# Tuning a nanobody against a viral A-type inclusion protein

The target is the viral A-type inclusion protein from Chitinophagaceae, possibly one domain of it: MKNIYISALVLCVISTGCNNATDHSEHRKDGFSDNAKTPQDSLYQLVMDGHDVGMAKMGKIRSYQQQAQKALDSIQRLPASAAKERLQQTFMGVQEDLNFAEYSMNTWMEEFIPDSAKDNPEGRLTYLKTEHEKVEKVKNNIQLSLQRADSLFKK

The starting nanobody, numbered sequentially along its chain: DVQLVESGGGLVQPGGSLRLSCAASGFTSSIRAMGWFRQAPGKEREFIGAIFRFSGRTYYAVSEKGRFTISRDNSKNTLYLQMNSLRPEDTAVYYCAAKKGLGNIPRESNYDYWGQGTLVTVSS

Predicted structure:
Amino acid sequence: MKNIYISALVLCVISTGCNNATDHSEHRKDGFSDNAKTPQDSLYQLVMDGHDVGMAKMGKIRSYQQQAQKALDSIQRLPASAAKERLQQTFMGVQEDLNFAEYSMNTWMEEFIPDSAKDNPEGRLTYLKTEHEKVEKVKNNIQLSLQRADSLFKK
Amino acid sequence: DVQLVESGGGLVQPGGSLRLSCAASGFTSSIRAMGWFRQAPGKEREFIGAIFRFSGRTYYAVSEKGRFTISRDNSKNTLYLQMNSLRPEDTAVYYCAAKKGLGNIPRESNYDYWGQGTLVTVSS
């Protein structure tokens, strides 16, 4: 089931890429880039850096999801007690954080349109600033979930 | 077995506000998330947002433009939906739903329990 994903994406044609004189691409030392870098290209790279950091952590998220479920299964077998309830709430909370972090990452990737507003330089810059803010929030959710999981499962 | 009862629907003028409540009862210890959906006449049921039970994190559908806020009472199994700046297009039956699993939050097929709905009409 899908709501409208593209409400923030409706922008015009663009003329972008290598035609911007304020591009920082001339500072590259490697011969792998042929084009001058625009402000939009630089911001796109920041967005993709956030994507790459988040994706690199998804295996650990999934591993901790499994460990959290195993812990909850074991805790469920304990006799009823206040201690059992505190353990359940702790591991249920970290499980929720891990699942939300994964969902946030997957949802952002599903909704991100890499070439949105590519023919509209100001619209593209605005879109990429917004997406950078979103992916930074996703990164923070991932980081928080992993820090909480680390405190429970490492050592 | 969980029962969900929505309340707070009614007639409201465009630009107005309304607060919906959803009281959960029964075997609520199995619930991991609660959410709000709505269904306008002739349309598919659409996800509004959800809140996780133990962490308290909320998620909103992209179509929700910041006019709606989900919250809950920490001491009760009661979910709220604060709706502001209402428009005629918000006219719908609003449903409370609860899920046991932690799968895809916006997908209605993942919700195990549903209220009967409360009608919100936005009209002058």

All structures and binding effects here are model predictions, and experiments might show otherwise.

## 1. S55Y

Would you expect S55Y to loosen this binder's hold on the target?

Prediction: Yes, it loosens greatly. The binder's Ser55, in CDR2, makes a backbone hydrogen bond to target Glu96, while the mutant has no reliable placement on the target. Tyrosine offers the same backbone, so its large ring probably lacks room. The starting design remains the template, the best design so far.

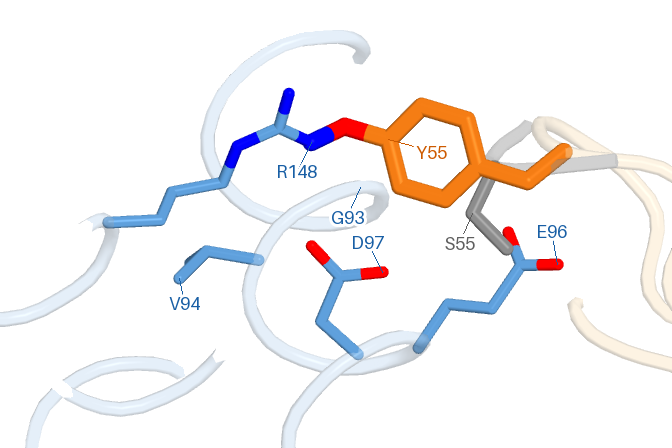
S55Y near target Gly93, Val94, Glu96, Asp97 and Arg148, with the old side chain gray, the new one orange and target residues blue. These views use one predicted model apiece and draw its polar contacts as dashes; the discussion ignores those that don't recur across predictions.

## 2. S55K and Y59E

Is the S55K, Y59E mutant a gain or a loss for binding, in your view?

Prediction: Seemingly a large loss. In the template's CDR2, Ser55 bonds to target Glu96 and Tyr59 rests against target Phe100. The mutant finds no convincing way to dock. A long lysine may crowd the first site, and glutamate is a poor partner for a phenyl ring, but either mutation could be responsible. Neither is kept.

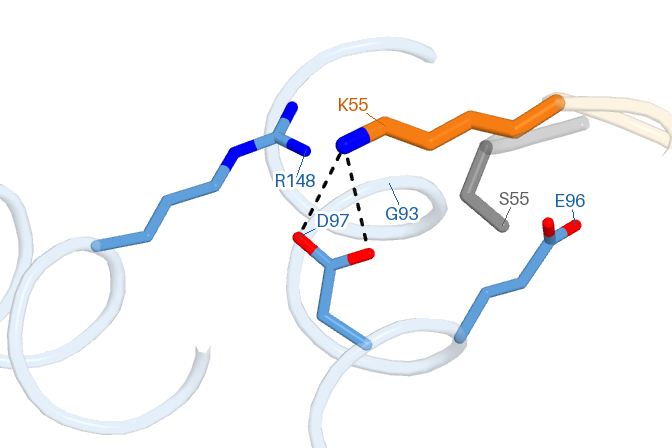
S55K with target Gly93, Glu96, Asp97 and Arg148.

## 3. N110S

Judge the N110S mutant: does binding to the target drop?

Prediction: No, it climbs. Neither asparagine nor serine at this CDR3 position keeps a contact with the target, so the contacts do not explain the gain. An effect on the loop's shape is one possibility. N110S joins the template.

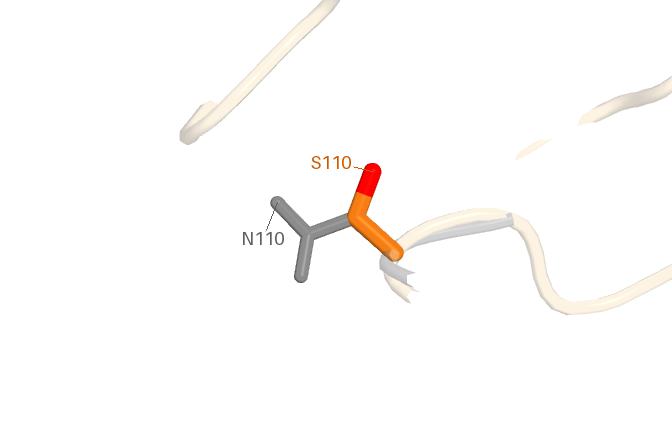
N110S, with no target residue close enough to draw.

## 4. R32G and S55D

Which tag fits the R32G, S55D mutant: better, worse or tie?

Prediction: Worse, by far. Arg32 in CDR1 forms a salt bridge with target Glu96, lies against Met92, and hydrogen-bonds to Gln95 and the Met92 backbone. The binder's Ser55 sits against target Gly93 and bonds to Glu96 and Asp97.

The mutant has no dependable bound position. Glycine removes the whole arginine side chain, and aspartate would bring negative charge toward two target acids. Both plausibly hurt, though this pair cannot separate them. The template stays.

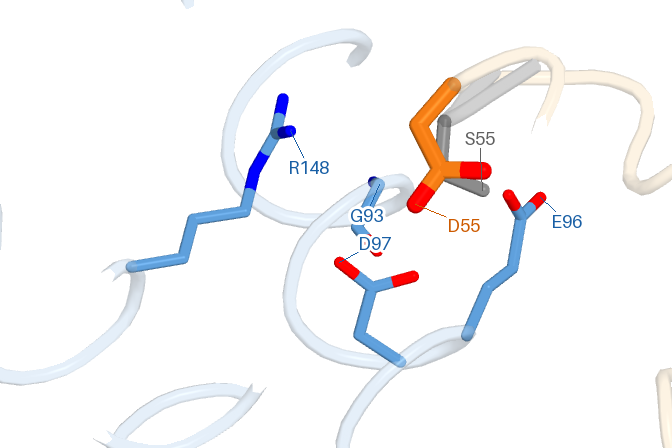
S55D laid onto the earlier pose, with target Gly93, Glu96, Asp97 and Arg148.

## 5. K99I

Would you expect K99I to loosen the nanobody's hold?

Prediction: No, it tightens it. This CDR3 position has no lasting contact with the target before or after. Replacing a flexible, charged lysine with a branched, nonpolar isoleucine might steady the loop, but the contacts offer no explanation. K99I is carried forward alongside N110S.

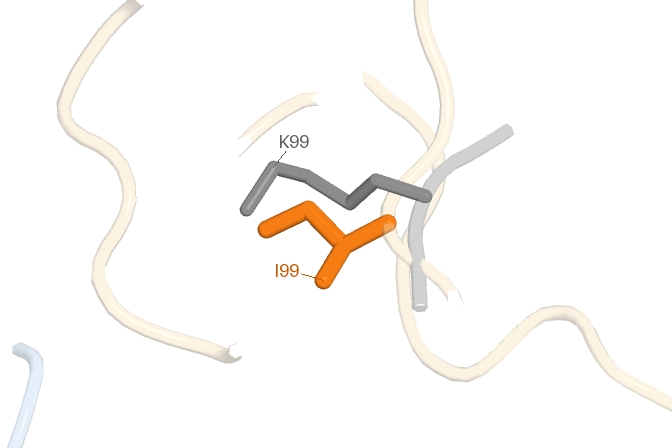
K99I, with no target residue near enough to show.

## 6. R32N

Would you call the R32N mutant a gain or a loss for binding?

Prediction: Seemingly a heavy loss. The binder's Arg32 engages target Met92, Gln95 and Glu96 at once, and with asparagine no trustworthy complex emerges. Asparagine can form hydrogen bonds, but it is short and neutral. This single mutation suggests that arginine's reach, charge or both matter, and the earlier glycine also lacks them. Arg32 stays.

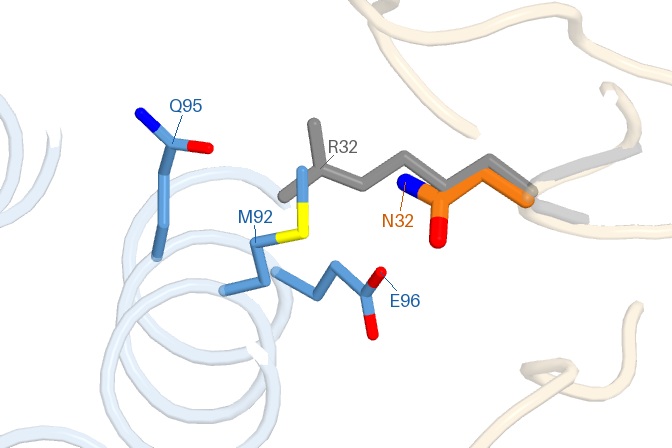
R32N laid onto the earlier pose, with target Met92, Gln95 and Glu96.

## 7. R57Y

Judge the R57Y mutant: does binding drop?

Prediction: Yes, it drops sharply. Arg57 in CDR2 leans on target Leu144 in the template, and pairs with target Asp97 in the starting design. The tyrosine mutant cannot be placed with any certainty. A rigid, neutral ring probably cannot stand in for a flexible, positive side chain near that acid. The template is unchanged.

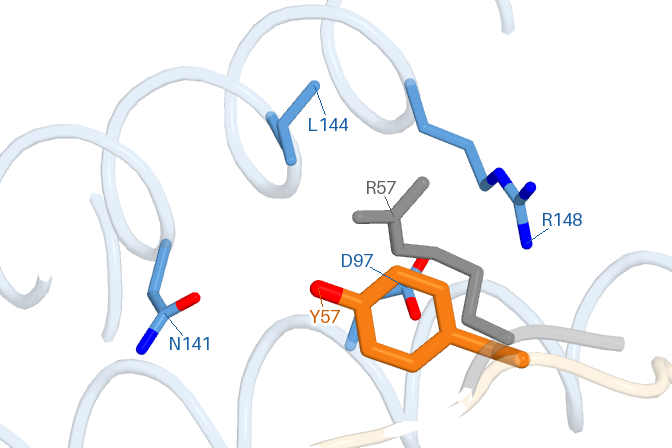
R57Y laid onto the earlier pose, with target Asp97, Asn141, Leu144 and Arg148.

## 8. K100R

How would you tag the K100R mutant: better, worse or tie?

Prediction: A tie, near enough. The mutation preserves the positive charge at a CDR3 position where neither side chain holds on to the target. A salt bridge appears elsewhere, between binder Arg107 and target Glu111, without a clear benefit. K100R is not kept.

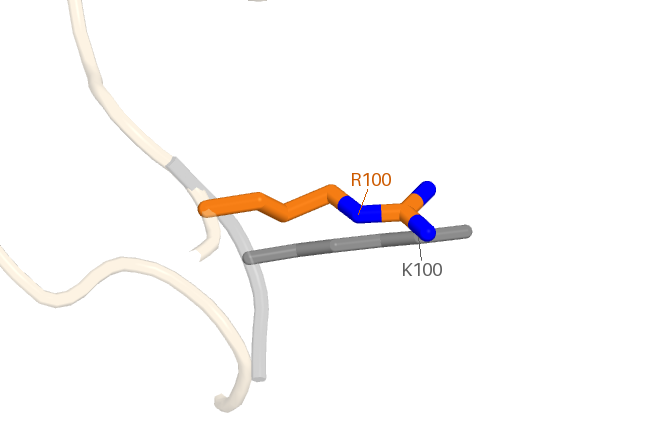
K100R, with no target residue close enough to draw.

## 9. A33E

Would you expect A33E to loosen the binder's grip?

Prediction: Yes, it loosens a great deal. Neither alanine nor glutamate at this CDR1 position touches the target consistently, so direct contacts do not account for the loss. A larger, negative side chain might disturb the loop or its neighbor Arg32. The mutation is dropped.

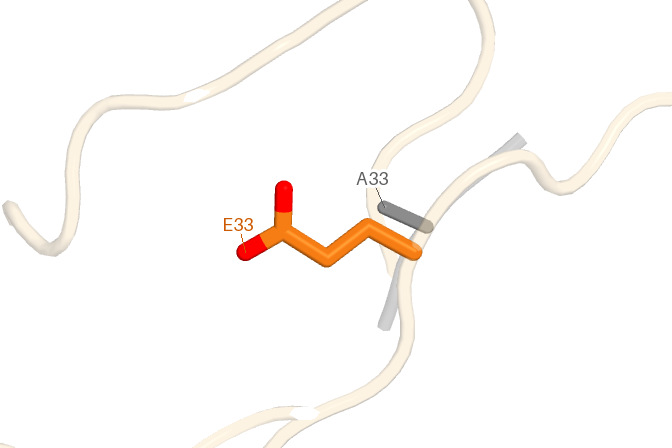
A33E, with no target residue near enough to show.

## 10. S55Y with K99I and N110S in place

On the current template, is S55Y a gain or a loss for binding?

Prediction: Seemingly a large loss again. The binder's Ser55 nestles against target Gly93 and bonds to Glu96 and Asp97, whereas tyrosine leaves the docking unresolved. A glycine in a helix lets a partner come very close, which probably leaves no space for a ring. Ser55 remains.

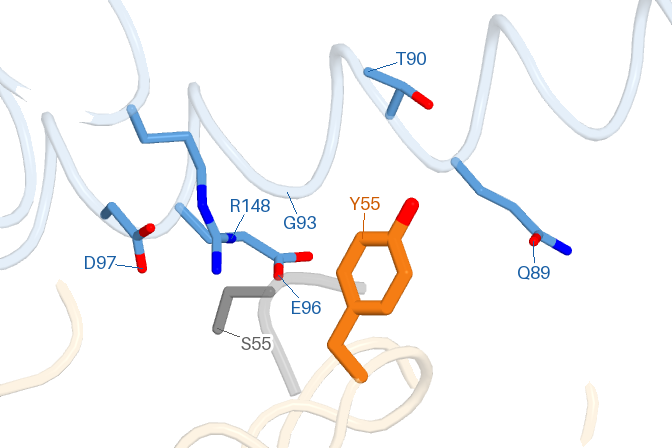
S55Y laid onto the earlier pose, with target Gln89, Thr90, Gly93, Glu96, Asp97 and Arg148.

## 11. A33G and F54Y

Judge the A33G, F54Y mutant: does binding to the target drop?

Prediction: No, it climbs. Like the phenylalanine it replaces, Tyr54 in CDR2 lies across target Gln89, Met92 and Glu96 and makes a backbone hydrogen bond to Glu96. Binder position 33 still has no stable contact.

Nearby, binder Tyr59 gains a hydrogen bond to the backbone of target Asp97, while binder Phe52 leaves target Phe100 and binder Ser55 loses its bond to Asp97. The interface seems to resettle, and neither mutation can be credited alone. Both enter the template.

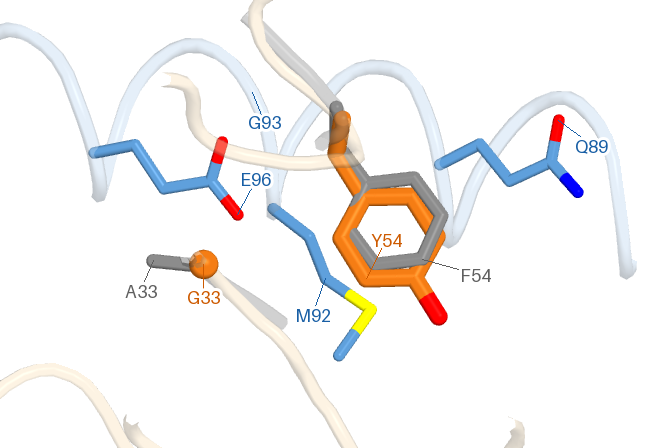
F54Y and A33G with target Gln89, Met92, Gly93 and Glu96.

## 12. Y54H

Which tag suits the Y54H mutant: better, worse or tie?

Prediction: Much worse. The binder's His54 still meets target Gln89 and Met92 and adds a hydrogen bond to Gln89, but it loses tyrosine's packing and backbone bond with Glu96. The smaller, more polar ring probably covers this stretch of helix less well than phenylalanine or tyrosine. Tyr54 stays.

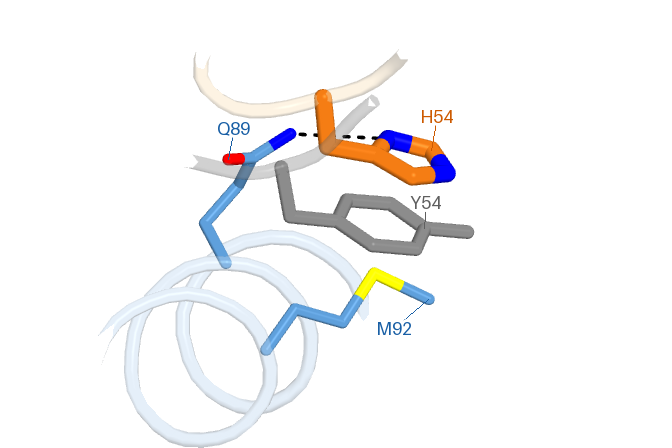
Y54H with target Gln89 and Met92.

## 13. S55T

Would you expect S55T to loosen the hold on the target?

Prediction: Yes, severely. In this template, Ser55 fits against target Gly93 and Glu96 and hydrogen-bonds to Glu96 and Arg148. Threonine only grazes Gln89 and Gly93. Binder Tyr59 also loses its bond to the target Asp97 backbone, and binder Arg57 comes close to the like charge of target Arg148. Even one extra methyl group appears too much here, so serine is retained.

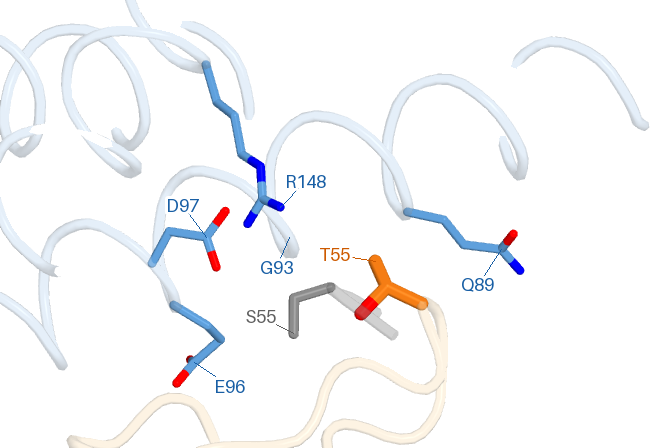
S55T with target Gln89, Gly93, Glu96, Asp97 and Arg148.

## 14. Y59L and G103D

In your view, is the Y59L, G103D mutant a gain or a loss?

Prediction: Seemingly a large loss. The binder's Tyr59 hydrogen-bonds to target Asp97 and rests on Phe100. Leucine, lacking the hydroxyl, gives up Asp97 and contacts target Phe100 and Tyr103. In CDR3, Gly103 brushes target Asn99, while aspartate keeps no contact.

The nanobody also shifts. Its Phe52 and Arg57 move onto target Phe100 as its Phe47 leaves, and its Ser55 and Val62 part from target Arg148 and Lys134, respectively. Either mutation could drive this, and neither is kept.

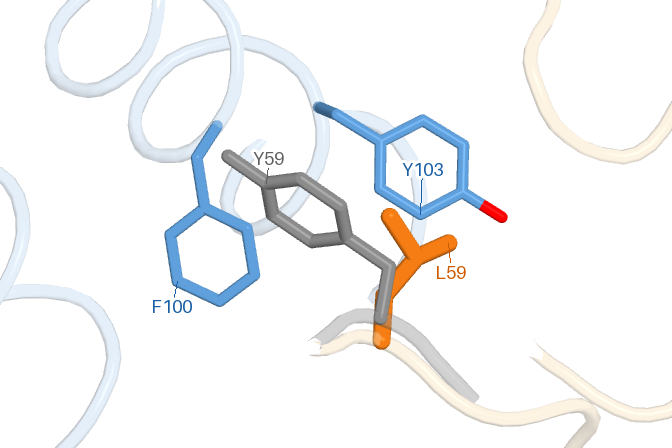
Y59L with target Phe100 and Tyr103.

## 15. G103A

Judge the G103A mutant: does binding drop?

Prediction: Yes, it drops. Alanine skims target Asn99 just as glycine does, but binder Leu102 loses its packing against Asn99, and binder Tyr59 its bond to the target Asp97 backbone. Glycine may allow a CDR3 shape that a side chain disturbs, which would also fit the aspartate mutant. Gly103 stays.

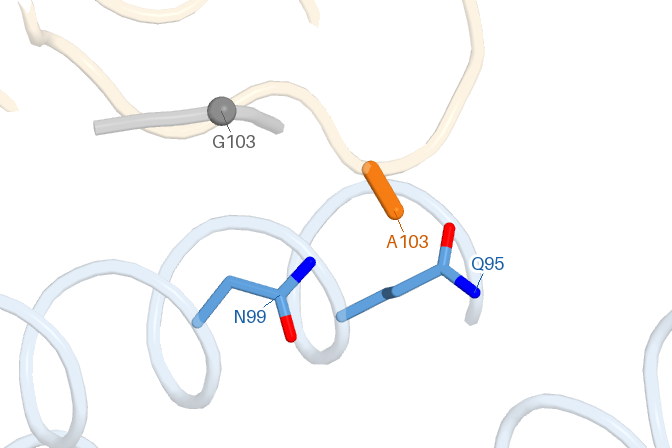
G103A with target Gln95 and Asn99.

## The resulting design

The best design carries A33G, F54Y, K99I and N110S, and is predicted to bind far better than the starting nanobody, with a confidently modelled interface.

Its sequence: DVQLVESGGGLVQPGGSLRLSCAASGFTSSIRGMGWFRQAPGKEREFIGAIFRYSGRTYYAVSEKGRFTISRDNSKNTLYLQMNSLRPEDTAVYYCAAIKGLGNIPRESSYDYWGQGTLVTVSS

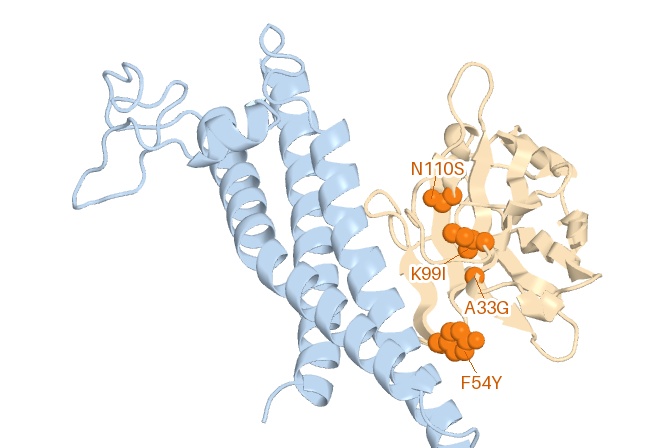
The whole final complex, with the target pale blue, the binder pale orange and side chains that differ from the start as orange spheres.

## What this target wants from a binder

The predictions favor a close fit around the target's helical stretch from Gln89 to Tyr103, centered on Glu96 and Asp97. On the binder, that means long, positive arginines at 32 and 57 to pair with those acids, a six-membered aromatic ring at 54 over target Met92, and a small serine at 55 against target Gly93. Tyrosine at 59 suits both target Asp97 and Phe100, although it is never mutated alone.

Around this core, the binder's Phe47 and Phe52 meet target Phe100 and Glu96, while its Leu102, Pro106 and Arg107 reach target Asn99, Tyr103 and Glu110. Framework Val62, Glu64 and Lys65 engage the target from Glu133 to Val138. These positions are untested by mutation.

The predictions also favor Ile99 and Ser110 in the binder, away from direct contact, and Gly33 together with Tyr54. They argue against anything larger than serine at 55, replacing Arg32 or Arg57, histidine at 54, glutamate at 33, and adding a side chain at 103.